# An antibody Fv against a HicB family antitoxin

A tyrosine lies on a strand of this target, close to a loop bearing two consecutive glutamates, so the site offers an aromatic ring beside a patch of negative charge. The protein is a type II toxin-antitoxin system HicB family antitoxin from Chloroflexota, possibly just one domain of it.

Target sequence: MTRYRLPIEIQFLEEGYYLATSPALPGFLVQAETVEEVLRLAPGVAQRLIEAMREKGVPLPQALQSIEPPFHAELLVPV

Starting Fv: VH: QVQLVESGPGRVKPSQTLSLTCTVSGDSISNGEYSWNWIRQPAGKELEWIGRIFSTGNTRYNPSLKSRVTISVDRSKNEFSLTLNSVTAADTAVYFCGRREIRSKRTYWGQGTLVTVSS VL: AIQMTQSPSTLSASVGDRVTITCRASQDVKKLLAWYQQKPGKAPKLLIYDASKLHSGVPTRFSGSGSGTEFTLTISSLQPDDFASYYCQQSRGVWTFGRGTKVEIK

Computed backbone of the complex, before any changes:
């Protein structure tokens, strides 16, 4: 199984919605009413986009780096 | 260039259902960079946002209308639609559809269509 | 819902005048405010977005300022094409519009 590092940026838009985008994966867009829901949806949206690119023979962006253990991650912790 | 055209009956009887369709050309209803909006304006009054739908099917409605409103998309026809139930004379207005750019917050408006609610 | 209070409701002016229209929000809308021009029987045309950014193709005599709860649209030198109604719109929440300002020939 290949894993990729997907950096994301989450911004407040309007109407109480958040938008996630990624500099490493153009076309990655996730909107939801909470940051938590954006984070929940983001992996599946990214996976489907990458799979669609592979099926159509579109090369993955070079900024999308495959990774191996050890992994490093950051959490948003609400208190 | 995007073009939005509203279509539907110009007159609806009280208590019936108003149904409108916005036909989109020059752009795709499935483009995730946009939301698809309905706005109305009674004669001589302020504009009122009815609601919007994202390409994913996610909707949000004006709370004042929420119990009566449905917005939907038809991807095969590149259209989105408005249904407003149980209309009264207060629902007489010009109805506009609009494409909203999610990031820049700019809206492209259709020409509008007058809907009159009368017996 | 966020209420938008727009003033004046009607404004009489001559070509060449400086025109100022004000919009107040009942809650902080940050810079999520737009200005539209509307002529009878036409759809609104976007003038200003994000409180102060001029939309493409809009003459530079139009300008917007403000943030939070108080916003201003200014026309520096009124032209014949500018006699119309003007509306503010906030989008921080459920969209709401001002009641409009009709700019008429003096």
């Amino acid at each position: 199984m290949t894993r990729y590092r997907l950096p994301i940026e989450i911004q407040f838009l309007e109407e109480g919605y958040y938008l996630a985008t990624s500099p490493a994966l153009p076309g990655f867009l996730v909107q939801a009413e909470t940051v938590e829901e954006v984070l929940r949806l983001a992996p599946g949206v990214a996976q489907r986009l990458i799979e669609a690119m592979r099926e159509k023979g579109v090369p993955l962006p070079q900024a999308l780096q495959s990774i191996e253990p050890p992994f490093h991650a950051e959490l948003l912790v609400p208190v | 260039q995007v073009q939005l055209v509203e279509s539907g009956p110009g007159r609806v009887k009280p208590s019936q259902t108003l149904s409108l369709t916005c036909t989109v050309s020059g752009d795709s209803i499935s483009n995730g960079e946009y939301s698809w909006n309905w706005i109305r304006q009674p004669a001589g009054k302020e504009l009122e946002w009815i609601g919007r739908i994202f390409s994913t099917g996610n909707t949000r409605y004006n709370p004042s209308l929420k119990s009566r409103v449905t917005i939907s998309v038809d991807r095969s026809k590149n259209e989105f639609s408005l249904t407003l139930n149980s209309v009264t004379a207060a629902d007489t207005a010009v109805y506009f559809c609009g494409r909203r750019e999610i990031r820049s917050k700019r809206t492209y408006w259709g020409q509008g269509t007058l809907v009159t609610v009368s017996s | 819902a966020i209420q938008m209070t727009q003033s004046p409701s009607t404004l009489s002016a001559s070509v060449g005048d400086r025109v100022t229209i004000t919009c107040r929000a009942s809650q902080d809308v940050k810079k999520l405010l737009a200005w539209y021009q509307q002529k009878p029987g036409k759809a609104p045309k976007l003038l200003i977005y994000d409180a102060s950014k001029l939309h493409s193709g809009v003459p530079t005599r139009f300008s917007g300022s403000g943030s939070g709860t108080e916003f201003t649209l200014t026309i520096s030198s009124l032209q014949p094409d500018d006699f119309a109604s003007y509306y503010c719109q906030q989008s921080r929440g459920v969209w709401t519009f001002g009641r409009g300002t009709k700019v008429e020939i003096k």

All structures and effects described here were predicted by computer, and no binding was measured. Antibody residues are marked VH or VL and numbered sequentially along each chain; unmarked residues belong to the target. Each round mutated the template, meaning the best design so far, and was judged against it.

## Around the loop glutamates

Round 1 introduced VL S91G in CDR-L3. The serine had packed against and hydrogen-bonded to Glu14, while its backbone bonded to that of Glu15. The variant was predicted to bind more tightly and became the template. The glycine only grazed Glu15, but the pose shifted: VH Arg52 exchanged its salt bridge with Glu15 for one with Glu33, VH Glu33 met Leu29, and VH Thr56 met Leu41. VH Arg100 left Glu14, and VH Ile102 left Leu13. Removing the side chain may have let the Fv settle differently.

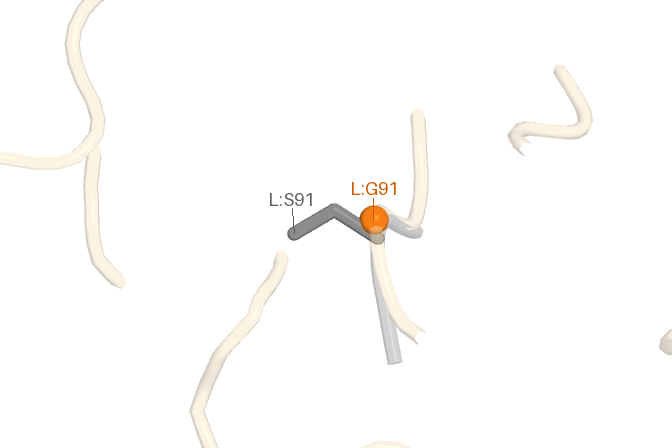
VL S91G, with no target residue near enough to draw; close-ups show old side chains in gray, new ones in orange and target residues in blue. These views use one predicted model apiece and draw its polar contacts as dashes; the description keeps to bonds found in a majority of the models.

Round 2 tested VH R52L in CDR-H2, replacing the arginine now paired with Glu33. Predicted binding was essentially unchanged, and the template stayed. Leucine made no lasting contact, but VH Asn58 gained a hydrogen bond to the Gln31 backbone and VH Arg60 packed against Tyr17, perhaps offsetting the loss.

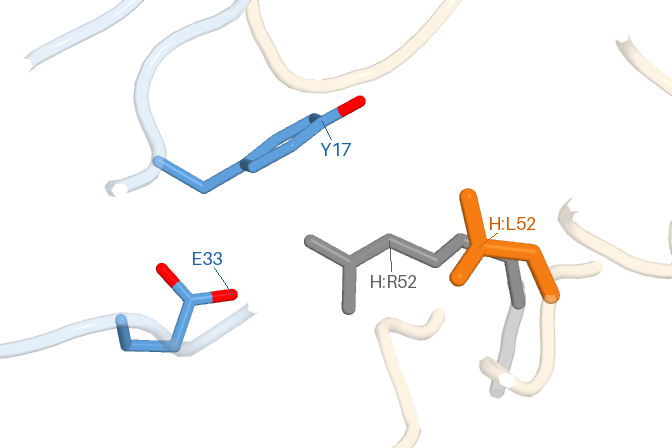
VH R52L with target Tyr17 and Glu33.

Round 3 combined VH R100Y/VL L32H. The CDR-H3 arginine had formed a salt bridge with Glu15, and the CDR-L1 leucine had rested against Glu14 and Glu15. The pair ranked far lower and was dropped. No reliable pose emerged, and either mutation could have disturbed the fit around the acidic loop.

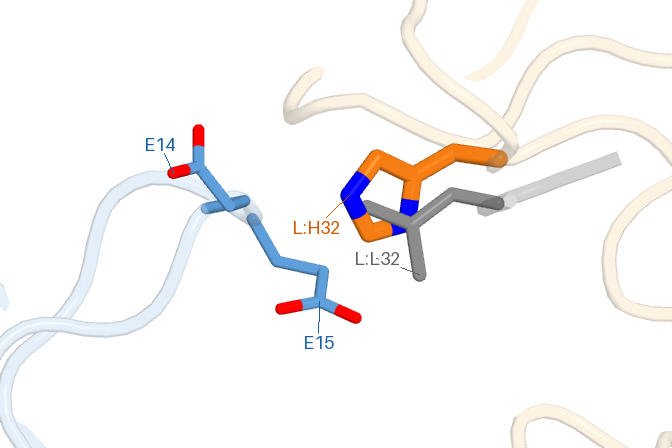
VL L32H with target Glu14 and Glu15.

## The strand surface at Tyr17 and Gln31

In round 4, VH I102F enlarged a CDR-H3 residue that lay against Gln31. The mutation was predicted to be harmless but no improvement, and was not kept. The ring reached Leu19 and Leu29 as well as Gln31, while VH Arg60 lost hydrogen bonds to the backbone of Glu15 and Gly16. Gains and losses may have cancelled.

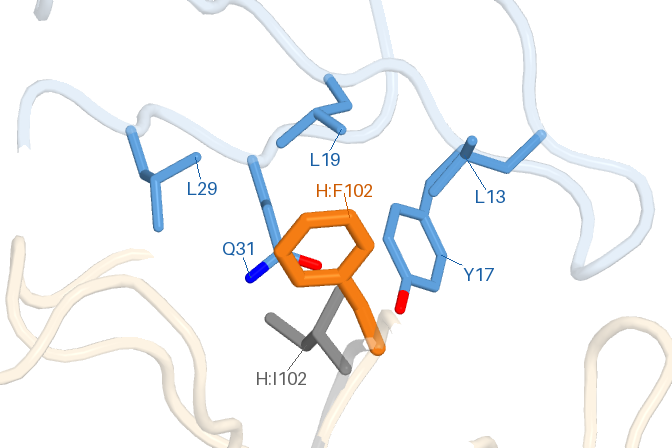
VH I102F with target Leu13, Tyr17, Leu19, Leu29 and Gln31.

Round 5 made VH F54W in CDR-H2, where phenylalanine had packed against Tyr17 and Gln31. This was a better predicted binder and took over as template. Tryptophan kept both contacts and added a hydrogen bond to Gln31, plausibly because indole offers an NH donor as well as a broad aromatic face. VH Asn58 also bonded to the Gln31 backbone, but it had done so in rounds 2 and 4 without net benefit.

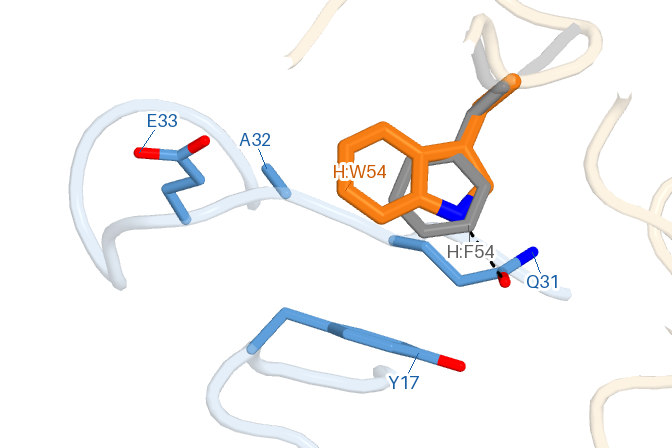
VH F54W with target Tyr17, Gln31, Ala32 and Glu33.

Round 6 paired VH G32N/R100H. The CDR-H1 glycine had hydrogen-bonded to Gln31 through its backbone, and the arginine had still been paired with Glu15. Together they ranked higher and were carried forward. Asparagine kept the backbone bond, packed against Leu29 and bonded to that residue's backbone. Histidine made no persistent contact, while VH Ile102 gained Leu13, Tyr17 and Leu19. Neither mutation can be credited alone, but the VH Arg100 salt bridge was evidently dispensable here.

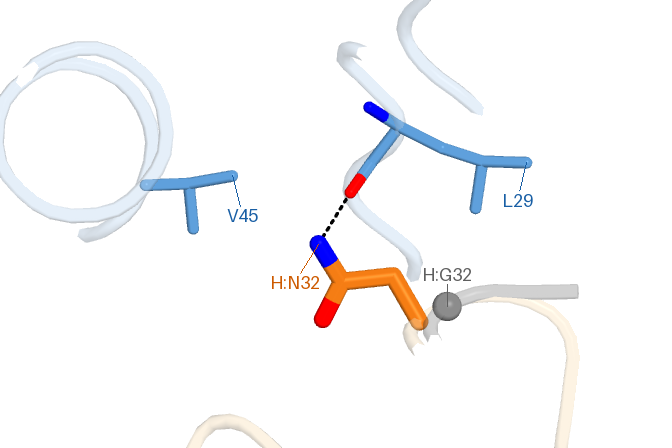
VH G32N with target Leu29 and Val45.

## The flanks at Glu14 and Glu33

Round 7 brought in VL L32F/R92S. The leucine had packed against Glu14 and Glu15, which the CDR-L3 arginine only brushed. The variant was predicted to bind much more weakly and was set aside. Its pose was uncertain. As in round 3, a ring had replaced VL Leu32, suggesting limited room, although lost positive charge could also explain both results.

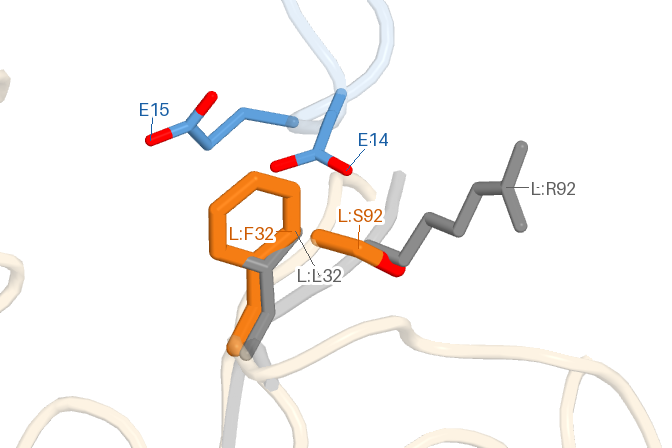
VL L32F/R92S with target Glu14 and Glu15.

Round 8 tested VH R60K/E101S. The CDR-H2 arginine had made a salt bridge with Glu33 and a hydrogen bond to the Gly16 backbone; the CDR-H3 glutamate had no regular partner. The combination was predicted to be helpful and entered the template. Lysine kept the bridge but not the Gly16 bond, and serine stayed out of contact. VH Arg52 regained a bridge to Glu33, and the VH Glu33 backbone bonded to Gln31. Removing a negative charge near an acidic site may have contributed, though the mutations were not separated.

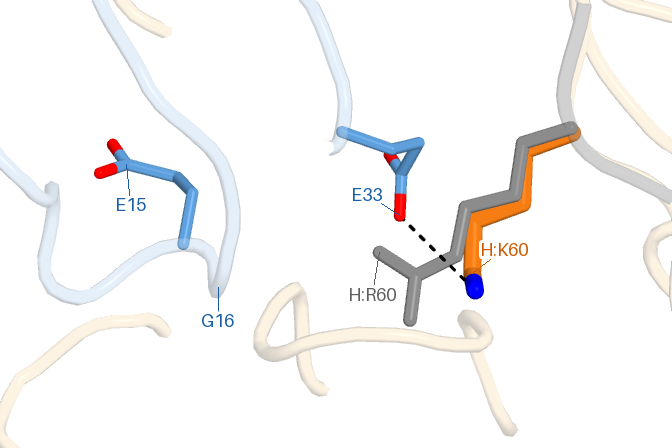
VH R60K with target Glu15, Gly16 and Glu33.

In round 9 the mutations were VH Y34L/VL R92N. The CDR-H1 tyrosine had scarcely reached Gln31, while the arginine now hydrogen-bonded to the Glu14 backbone. A far poorer predicted binder resulted, and the template stood. The complex could not be placed with confidence. Rounds 7 and 9 both removed VL Arg92, hinting that it mattered, but each included another mutation.

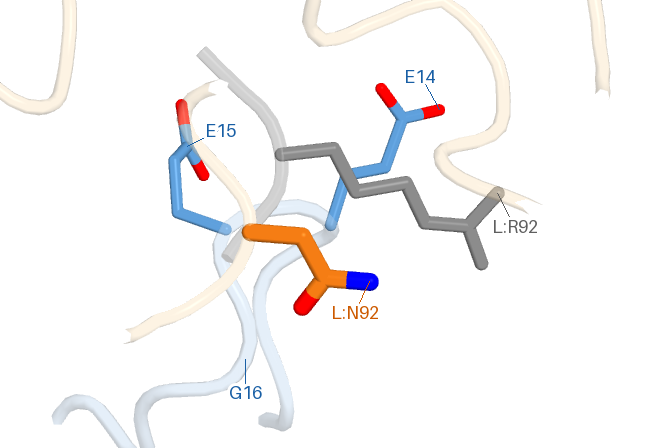
VL R92N with target Glu14, Glu15 and Gly16.

Round 10 made VH K60S, shortening the lysine that packed against Glu33 and formed a salt bridge with it. The variant ranked about level, so lysine remained. Serine hydrogen-bonded to Glu33, and VH Arg52 lost its own bridge to that residue. A neutral polar partner apparently sufficed.

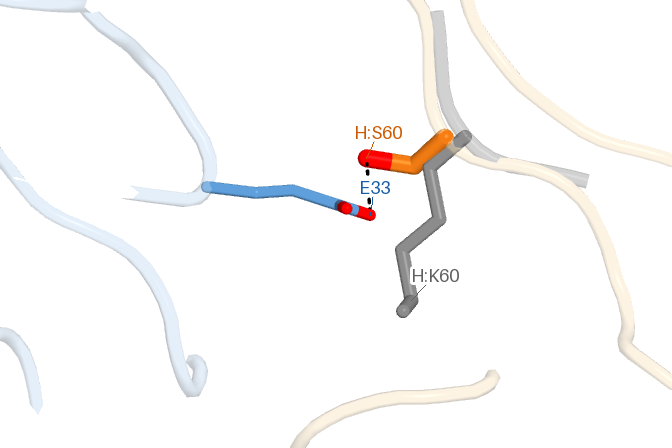
VH K60S with target Glu33.

Round 11 introduced VH W54Y, replacing the tryptophan that lay against Tyr17 and Gln31 and bonded to the latter. The design was predicted to bind much worse and was discarded. Tyrosine kept only the packing on Gln31, and VH Ile102 lost touch with Glu15. Since phenylalanine had reached Tyr17, ring size alone seems an insufficient explanation; the hydroxyl may have fitted poorly.

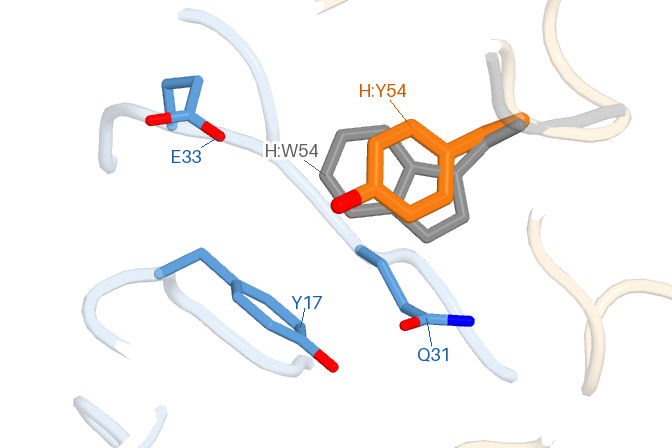
VH W54Y with target Tyr17, Gln31 and Glu33.

Round 12 tried VH K60L, again replacing the lysine paired with Glu33. This was predicted to be very harmful and was not adopted. No dependable pose was found. Arginine, lysine and serine can all donate hydrogen bonds to a carboxylate, whereas leucine cannot and may have left Glu33 without a polar partner.

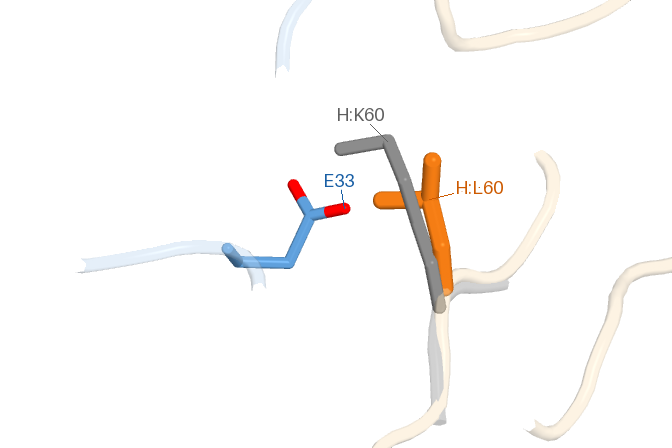
VH K60L with target Glu33.

## The CDR3 loops at Glu14 and Glu15

Round 13 combined VH R103L/K105R in CDR-H3. The arginine had made only glancing contact with Leu29, and the lysine had formed a salt bridge with Glu15. The variant was predicted to bind better and became the template. Leucine likewise only skimmed Leu29, while VH Arg105 bridged both Glu14 and Glu15. Its broad guanidinium group, able to engage two carboxylates, is a plausible cause, although a contribution from leucine cannot be excluded.

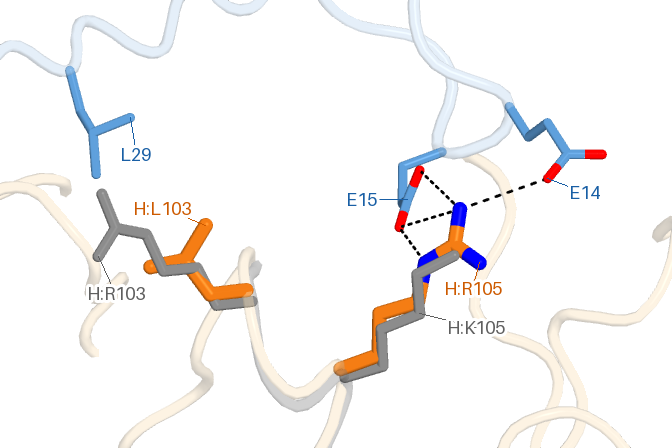
VH R103L/K105R with target Glu14, Glu15 and Leu29.

Round 14 made VL G93W in CDR-L3, where glycine had shared a backbone-to-backbone hydrogen bond with Glu15. The design ranked much lower, and glycine was retained. Tryptophan lost that bond and only brushed Glu15 and Gly16. The VH Glu33 bond to Gln31 and the VH Asn58 contact with Glu37 also disappeared. The bulky side chain probably prevented close approach of the backbones.

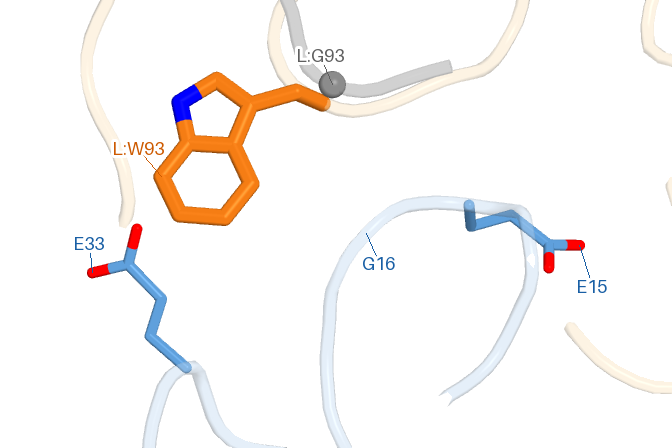
VL G93W with target Glu15, Gly16 and Glu33.

Round 15 tested VH R52T/R105T. The first arginine by then lay only loosely against Tyr17 and Glu33; the second bridged Glu14 and Glu15. Predicted binding was far weaker, leaving the template in place. No trustworthy pose was obtained. Because leucine had been tolerated at VH position 52, loss of the double salt bridge is the likelier cause, though this remains an inference.

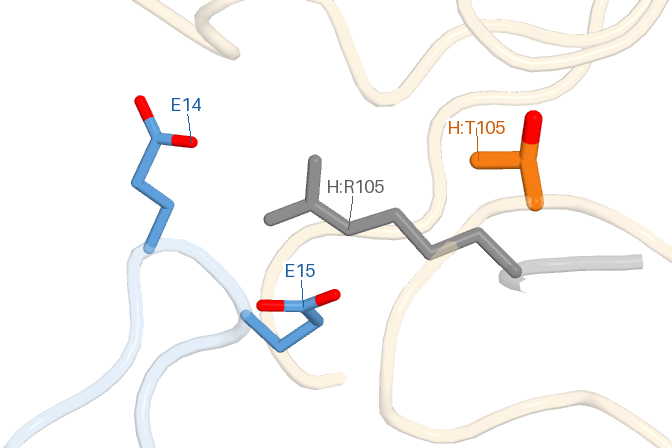
VH R105T with target Glu14 and Glu15.

## The assembled interface

The best design came from round 13 and carried VH G32N/F54W/R60K/R100H/E101S/R103L/K105R with VL S91G. It ranked far higher than the starting Fv, and its interface was predicted with confidence.

Final Fv: VH: QVQLVESGPGRVKPSQTLSLTCTVSGDSISNNEYSWNWIRQPAGKELEWIGRIWSTGNTKYNPSLKSRVTISVDRSKNEFSLTLNSVTAADTAVYFCGRHSILSRRTYWGQGTLVTVSS VL: AIQMTQSPSTLSASVGDRVTITCRASQDVKKLLAWYQQKPGKAPKLLIYDASKLHSGVPTRFSGSGSGTEFTLTISSLQPDDFASYYCQQGRGVWTFGRGTKVEIK

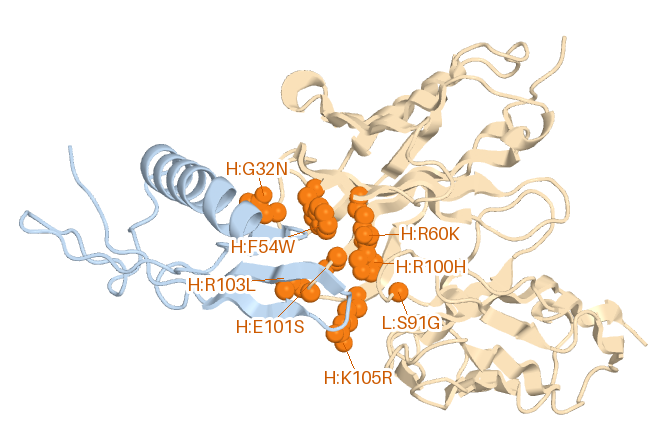
The final complex, with the target pale blue, the Fv pale orange and side chains that differ from the start as orange spheres.

At Glu14 and Glu15, the predictions favor a positive partner, with VH Arg105 reaching both, and glycines at VL positions 91 and 93. VL Leu32 and VL Arg92 appear worth keeping, although they were only changed alongside other residues.

On the strands, they favor tryptophan at VH position 54, covering Tyr17 and bonding to Gln31. VH Asn32, VH Glu33 and VH Asn58 add hydrogen bonds to Gln31 involving backbone atoms, and VH Ile102 supplies nonpolar packing that gained nothing from enlargement. Target Glu33 prefers a hydrogen-bond donor at VH position 60, charged or not.

The predictions argue against leucine at VH position 60, tyrosine at VH position 54 and bulk at VL position 93. Less certainly, they also disfavor rings at VL position 32 and removal of the arginines facing the acidic loop from VH position 105 and VL position 92.